The starting design, a 93-residue minibinder, sat with its second and third helices against a patch of loops and helix on the target, O-acetyl-ADP-ribose deacetylase. All structures, and all gains and losses in binding described here, were computational estimates rather than measurements.

Target sequence: MPLEIVQGDITKMKVDAVVNAANRSLMMGGGVCGAIFRAAGVKALQAECDGIGYCRMGGAVITRGYALDAKYVIHTVGPVWQGGEYREEQILTASYTNSLNLALAHKLHSIAFPLISAGIFGYPAKEAIRVAVSAIRRFPHLHDMKVYLVLFDRETFELAEGI

Starting design: SEEEIKRRIARLLRRFERRLARFMARSPRIRALYRILTNPEDFSVEDPGDIVQILIESLRRRADDPEAQRLAQEILDALRRNGFGELLRNLDQ

Predicted complex (target, then binder):
């Protein structure tokens, strides 16, 4: 199957790229962002992110993976949840599709996503999973790429099993 | 128009280039933000206000450098004088 939903630690995935749930300033944050920075090497990853400077909401940029098993990190900025009436679904969809297109443009064959926007950005977990699965499954070049949706905790993983 | 706003911001910020130079030399972040803001045709920028905010915050983080503080304030003042007060909503302190 081109898409596989797994429970685990995204920082330990042996893939071409892991996706960071980034902020617009590309600064080390909390949650999965913090975990990726710590596992990659905070100083080195932050220095490369500083050279890029900015990533727009729904956009994606790429850096080296440094000490991660993954070769690259793709940084994408999902929406902050404001109740569903501020184009959050479209923006979140763009985060997945722009990350996939960036991976394809770099000729990558595997990518691991966290659940974008569901942590501190507040997107309801079940809806965030639906958007992730829909965006990934509709990606035109999915047959060329192994895609993982990596869910950290058991509760979130169980929500995904109902989708 | 949105392109016109971005060009006006670029022209305004270029007036500070000499004073930004030493900060850009020591900060890849300030250098990258300046490049994006002053080259709007080369970058897909939907909200230049976000980038201006990040630039100002980056200068203000240089707490041990009084010139960085003065420069941040002067850039903010110049933006206000040139009709970009709406971009500065989250920066007034």
């Amino acid at each position: 199957m081109p898409l596989e939903i797994v429970q685990g630690d995204i920082t330990k995935m042996k893939v071409d790229a892991v996706v960071n749930a980034a902020n617009r300033s590309l600064m080390m944050g909390g949650g999965v962002c913090g975990a990726i920075f710590r596992a990659a090497g905070v100083k080195a990853l932050q220095a490369e992110c500083d050279g890029i400077g900015y990533c727009r909401m729904g956009g994606a940029v790429i850096t080296r993976g440094y000490a991660l098993d993954a070769k690259y990190v793709i940084h994408t900025v999902g929406p902050v949840w404001q109740g569903g009436e501020y184009r959050e679904e479209q923006i979140l969809t763009a985060s997945y599709t722009n990350s996939l297109n960036l991976a394809l443009a770099h000729k990558l064959h595997s990518i691991a996503f966290p659940l974008i926007s569901a942590g501190i950005f507040g997107y309801p977990a079940k809806e965030a999973i639906r958007v992730a699965v829909s965006a990934i499954r509709r990606f035109p070049h999915l047959h060329d790429m192994k895609v993982y949706l990596v869910l950290f905790d058991r509760e979130t993983f169980e929500l995904a099993e109902g989708i | 128009s949105e392109e016109e706003i971005k060009r006006r911001i670029a022209r305004l910020l270029r007036r500070f280039e000499r004073r930004l130079a030493r900060f850009m030399a020591r900060s890849p972040r300030i250098r990258a933000l300046y490049r994006i803001l002053t080259n709007p045709e080369d970058f897909s920028v939907e909200d230049p206000g976000d980038i201006v905010q990040i630039l100002i915050e980056s200068l203000r983080r240089r707490a041990d450098d009084p010139e960085a503080q003065r420069l941040a304030q002067e850039i903010l003042d110049a933006l206000r004088r040139n009709g970009f007060g709406e971009l500065l909503r989250n920066l007034d302190q």

From helix 2, binder R29 formed a salt bridge with target D50, hydrogen-bonded to the backbone of target S25 and lay against target M27. Binder P28 and L33 rested on target D50 and G53, respectively. From helix 3, binder E46 paired with target R56, and binder D50 paired with target R24 and hydrogen-bonded to target Y54. Binder I51 and I54 also lay against that tyrosine. Each mutant was compared with the parent sequence, meaning the best design up to that point.

The first mutant combined R29T, D47K and I54L. Binder R29 had held the salt bridge to target D50, D47 had grazed target Y54, and I54 had contacted target S25 and Y54. The prediction marked it a heavy loser for binding. No reliable pose emerged. Threonine is short and uncharged, so a lost salt bridge was a plausible cause, although the edits were not separated.

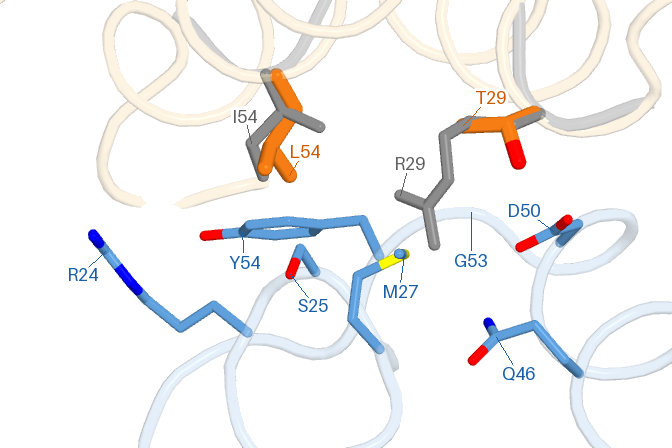
R29T and I54L overlaid on the parent pose near target S25, D50 and Y54, with old side chains in gray, new ones in orange and target residues in blue. Dashes in these pictures mark polar contacts in a single prediction; the text counts only contacts that most of the models share.

I36M and V52A altered a helix 2 residue that had only brushed target I52 and Y54 and a helix 3 residue with no stable target contact. According to the prediction, this mutant bound better than the parent sequence, and both edits were carried forward. Binder M36 settled against target G53 and Y54, while A52 made no lasting contact. Methionine's longer, flexible side chain probably reached further, though V52A may also have contributed.

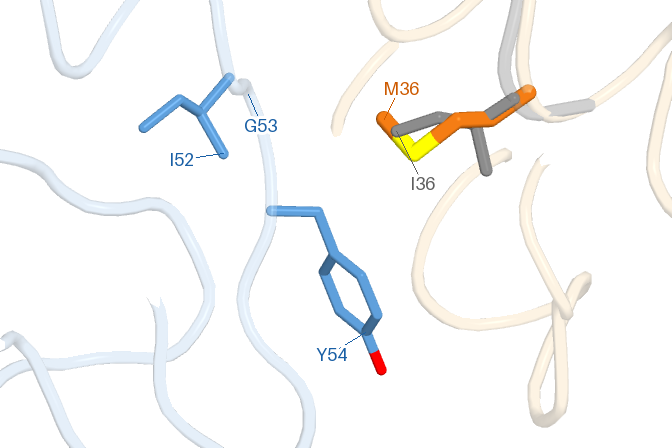
Binder edit I36M beside target I52, G53 and Y54.

L33I, M36V and I54L reshaped the nonpolar binder side chains that covered target G53, Y54 and S25. Predicted binding trailed far behind that of the parent sequence, and the mutant could not be placed with confidence. All three edits preserved hydrophobicity, which suggested that length and branching mattered on this surface.

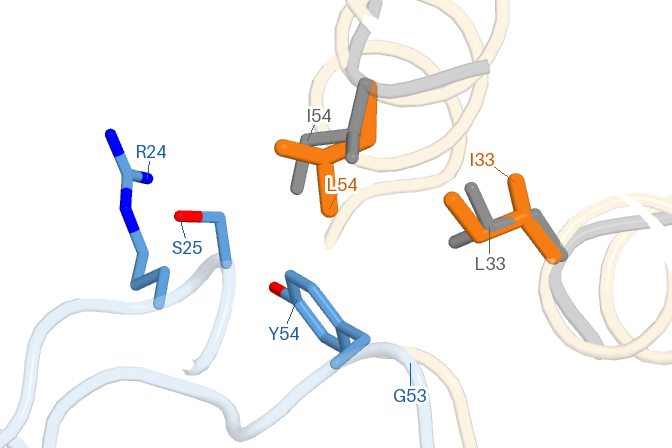
Binder edits I54L and L33I near target S25, G53 and Y54.

The next mutant carried R29Y, E46L and I51N. Binder R29 and E46 had formed salt bridges with target D50 and R56, R29 now also bonded to the backbone of target G53, and I51 had rested on target Y54. Against the parent sequence, computed binding was much weaker. No dependable pose was found. Removing two charge pairs while making a nonpolar contact polar offered several possible causes.

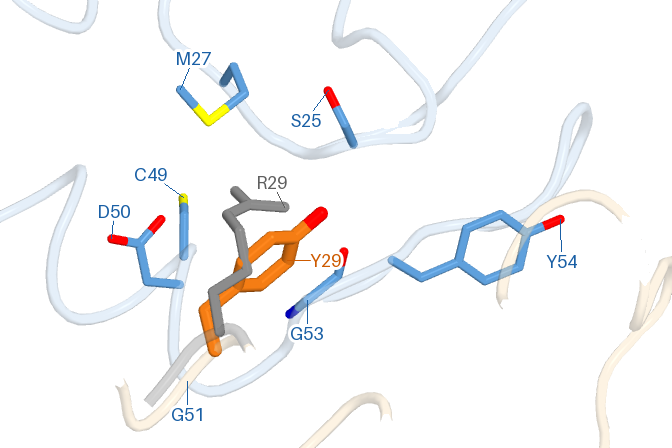
Binder edit R29Y, overlaid on the parent pose, near target S25, M27 and D50.

R29T was then paired with N90Q, which changed a binder loop residue that had only skimmed target R24. The prediction rated this mutant a large loss for binding, and its placement was uncertain. Because N90 had been peripheral, the likelier cause was that threonine could not replace the arginine's charge and reach.

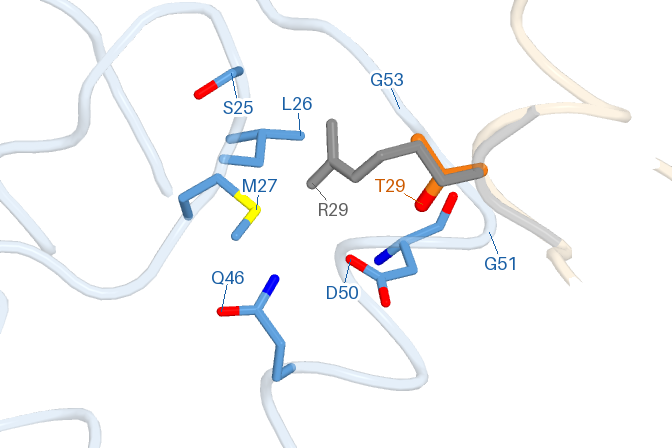
Binder edit R29T, overlaid on the parent pose, near target S25, D50 and G53.

R29F and A32G changed the same arginine and a nearby alanine that had lightly touched target residues D50 to G53. The mutant was predicted to bind far worse than the parent sequence and had no credible pose. Phenylalanine offers bulk without charge or side-chain hydrogen bonds, and glycine tends to loosen a helix, so either could have been responsible.

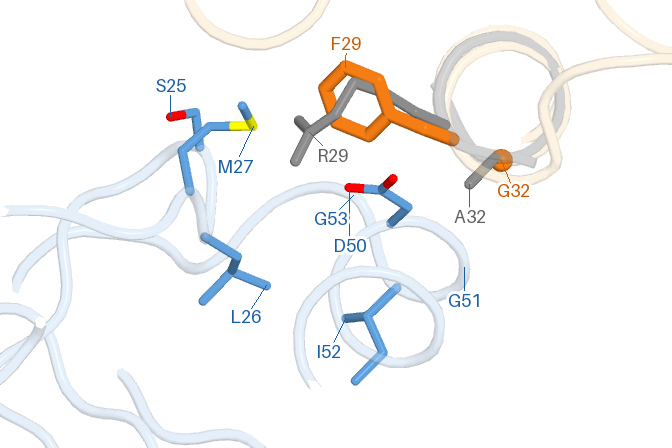
Binder edits R29F and A32G, overlaid on the parent pose, near target S25 and D50 to G53.

A32H and D47E enlarged two binder residues with only marginal contacts, A32 near target D50 to G53 and D47 near target Y54. Modelled binding fell short of that of the parent sequence. Binder H32 nevertheless lay against target G51 and I52 and hydrogen-bonded to the latter's backbone. Binder E47 hydrogen-bonded to target Y54, and binder R61 met target M27. These added contacts did not explain the decline.

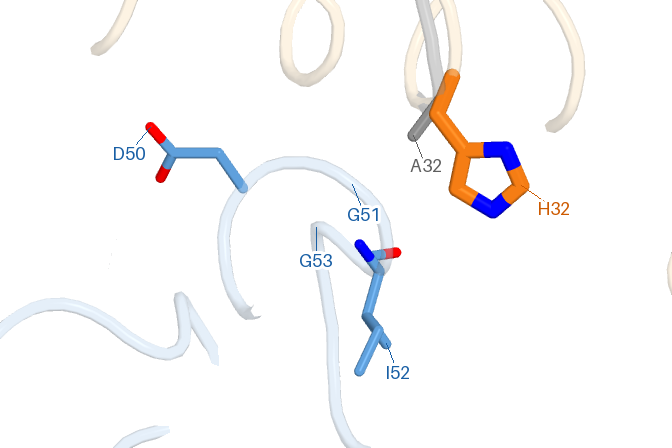
Binder edit A32H beside target D50, G51, I52 and G53.

Another mutant combined R29K, D47E and L79F. Binder R29 had engaged target S25, M27, D50 and G53, D47 had grazed target Y54, and L79 in helix 4 had made no consistent target contact. Relative to the parent sequence, predicted binding was stronger, and all three edits were retained. Binder K29 kept the arginine's contacts, as suited another long, positive side chain. E47 still only grazed the tyrosine, F79 stayed off the interface, and binder I54 gained contact with target R24. The gain could not be assigned to one edit.

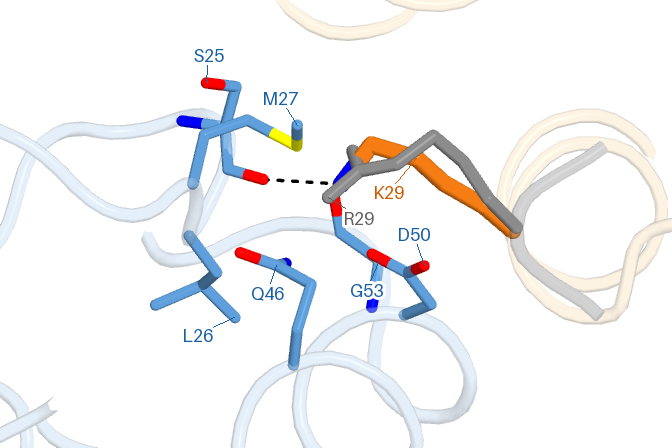
Binder edit R29K among target S25, M27, D50 and G53.

A32S, I51K and A63G replaced the binder alanine bordering target D50 to G53, an isoleucine resting on target Y54, and a loop alanine without a stable target contact. The calculation judged the combination a major loss for binding and gave no trustworthy pose. A charged lysine was probably a poor neighbor for the tyrosine ring, but the other edits could not be excluded.

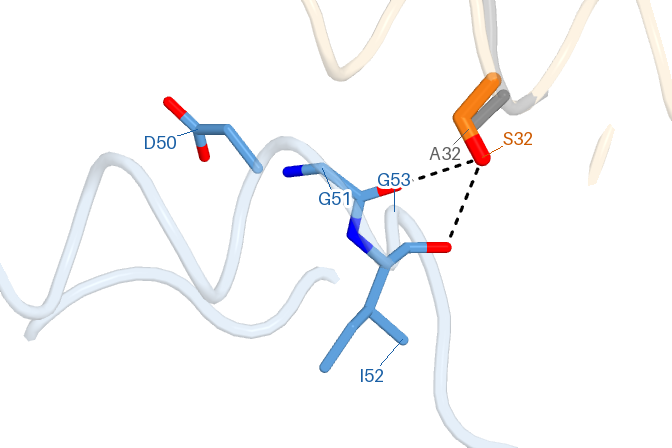
Binder edit A32S beside target D50 to G53.

I51K was next combined with R61Q, which changed a helix 3 residue that had just reached target M27. According to the prediction, this mutant bound much worse than the parent sequence. Its pose was again unresolved. Together with the earlier mutants carrying I51N or I51K, this suggested a need for a nonpolar side chain against target Y54.

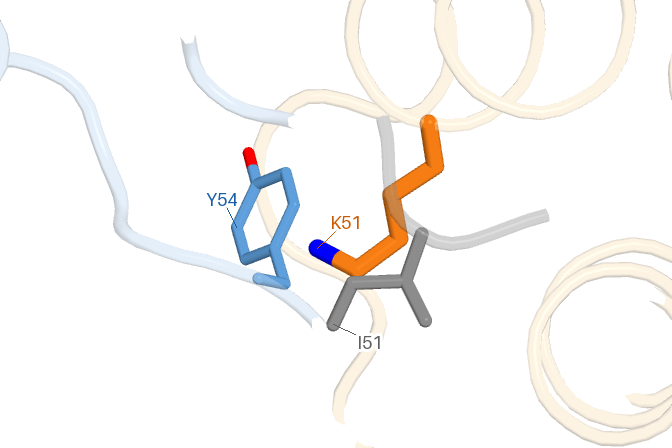
Binder edit I51K beside target Y54.

L33K and M36I changed the helix 2 residues lying on target G53 and Y54, respectively. Computed binding lagged far behind that of the parent sequence, with no well-defined pose. Isoleucine at binder position 36 had been compatible with a pose in the starting design, so suspicion fell mainly on placing a charge against the target's glycine.

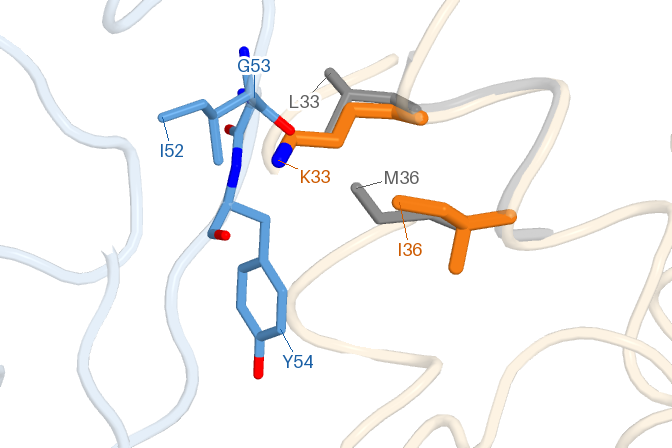
Binder edits L33K and M36I, overlaid on the parent pose, near target I52, G53 and Y54.

E46T, E47F and R61F removed three charges from helix 3. Binder E46 had paired with target R56, while E47 and R61 had brushed target Y54 and M27. Compared with the parent sequence, predicted binding was far weaker. Binder T46 hardly reached target R56, F47 lay against it, and F61 had no persistent contact. Binder K29 also lost its hydrogen bond to target G53. An aromatic contact apparently could not substitute for an acidic partner to the arginine.

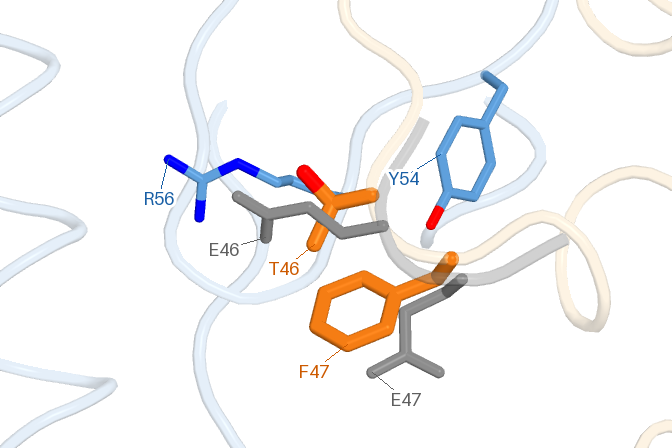
Binder edits E47F and E46T near target Y54 and R56.

D50K and R61E reversed two binder charges. Binder D50 had formed a salt bridge with target R24 and a hydrogen bond with target Y54, whereas R61 had only skimmed target M27. The prediction counted this mutant a severe loss for binding and yielded no convincing pose. Lysine facing target R24 would turn attraction into repulsion, the most likely explanation.

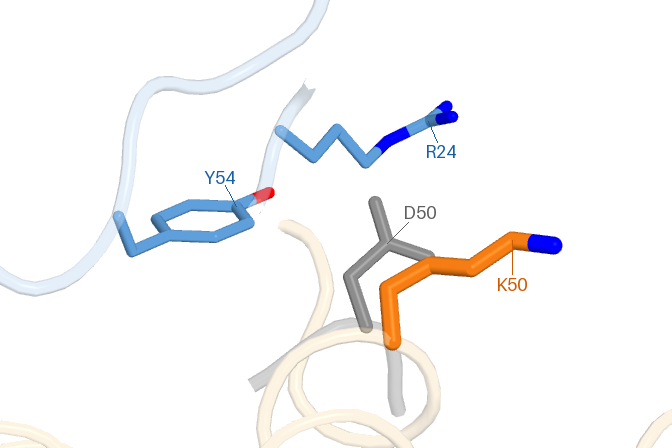
Binder edit D50K near target R24 and Y54.

K29R and A32S restored the original arginine at the binder position engaging target D50 and added a hydroxyl at the alanine bordering target G51. The mutant was predicted to bind worse than the parent sequence. Binder R29 reproduced the lysine's contacts, and S32 added a hydrogen bond to the backbone of target G51. The contacts did not account for the loss, which could have reflected a preference for lysine, for alanine, or for both.

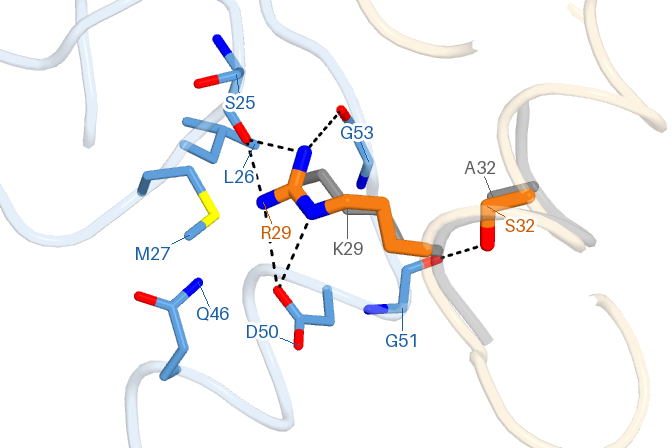
Binder edits K29R and A32S near target S25, D50, G51 and G53.

L13M in helix 1 and P48V in helix 3 changed two binder residues that had no stable contact with the target. Predicted binding far surpassed that of the parent sequence, and both edits were kept. Neither new residue made a lasting target contact, but the interface rearranged. Binder F43 came to rest on target Y54, E47 lay against target R56, and D42 formed a backbone hydrogen bond with that arginine. Binder E46 lost its salt bridge, and I54 lost contact with target R24. Removing the rigid proline may have repositioned helix 3 and the preceding loop, although L13M was not tested separately.

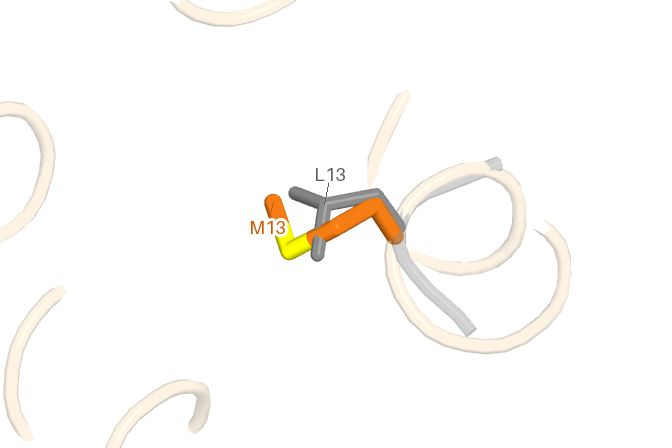
Binder edit L13M, with no target residue close enough to be drawn.

K29Y, F43E and E47W replaced the binder lysine paired with target D50, the phenylalanine on target Y54, and the glutamate that now formed a salt bridge with target R56. Against the parent sequence, modelled binding was much weaker. No reliable pose remained, consistent with the removal of two charge pairs and an aromatic contact at once.

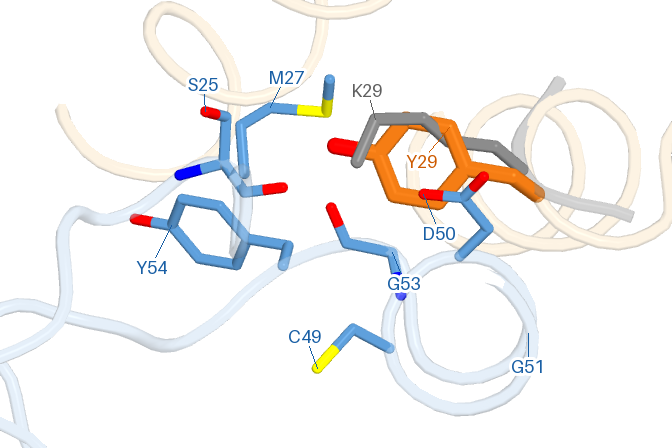
Binder edit K29Y, overlaid on the parent pose, near target S25, D50 and G53.

The best design overall carried L13M, R29K, I36M, D47E, P48V, V52A and L79F. It was predicted to bind far better than the starting design, with a confidently modelled interface.

Final design: SEEEIKRRIARLMRRFERRLARFMARSPKIRALYRMLTNPEDFSVEEVGDIAQILIESLRRRADDPEAQRLAQEILDAFRRNGFGELLRNLDQ

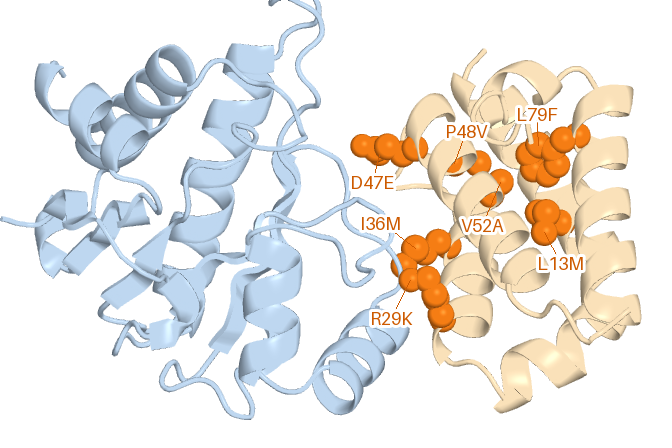
The final complex, with the target in pale blue, the binder in pale orange and side chains that differ from the start as orange spheres.

The predictions favored complementary charges around a nonpolar center, though each position was only ever tested alongside others. Binder position 29 called for a long, positive side chain to pair with target D50 and bond to the backbone of target S25 and G53, with lysine in the best design. Acidic residues suited binder position 50, facing target R24 and Y54, and position 47, which took over from position 46 opposite target R56. Target Y54 was best surrounded by binder M36, F43, I51 and I54, with L33 covering target G53. Alanine was favored at binder position 32, where extra hydrogen bonds accompanied no predicted gain. Changes to avoid were uncharged residues at binder position 29, charge reversal at 50, loss of the acidic partner for target R56, and polar or reshaped side chains at 33, 51 and 54. Residues outside the interface also mattered, since replacing binder L13 and P48 together gave the largest predicted improvement.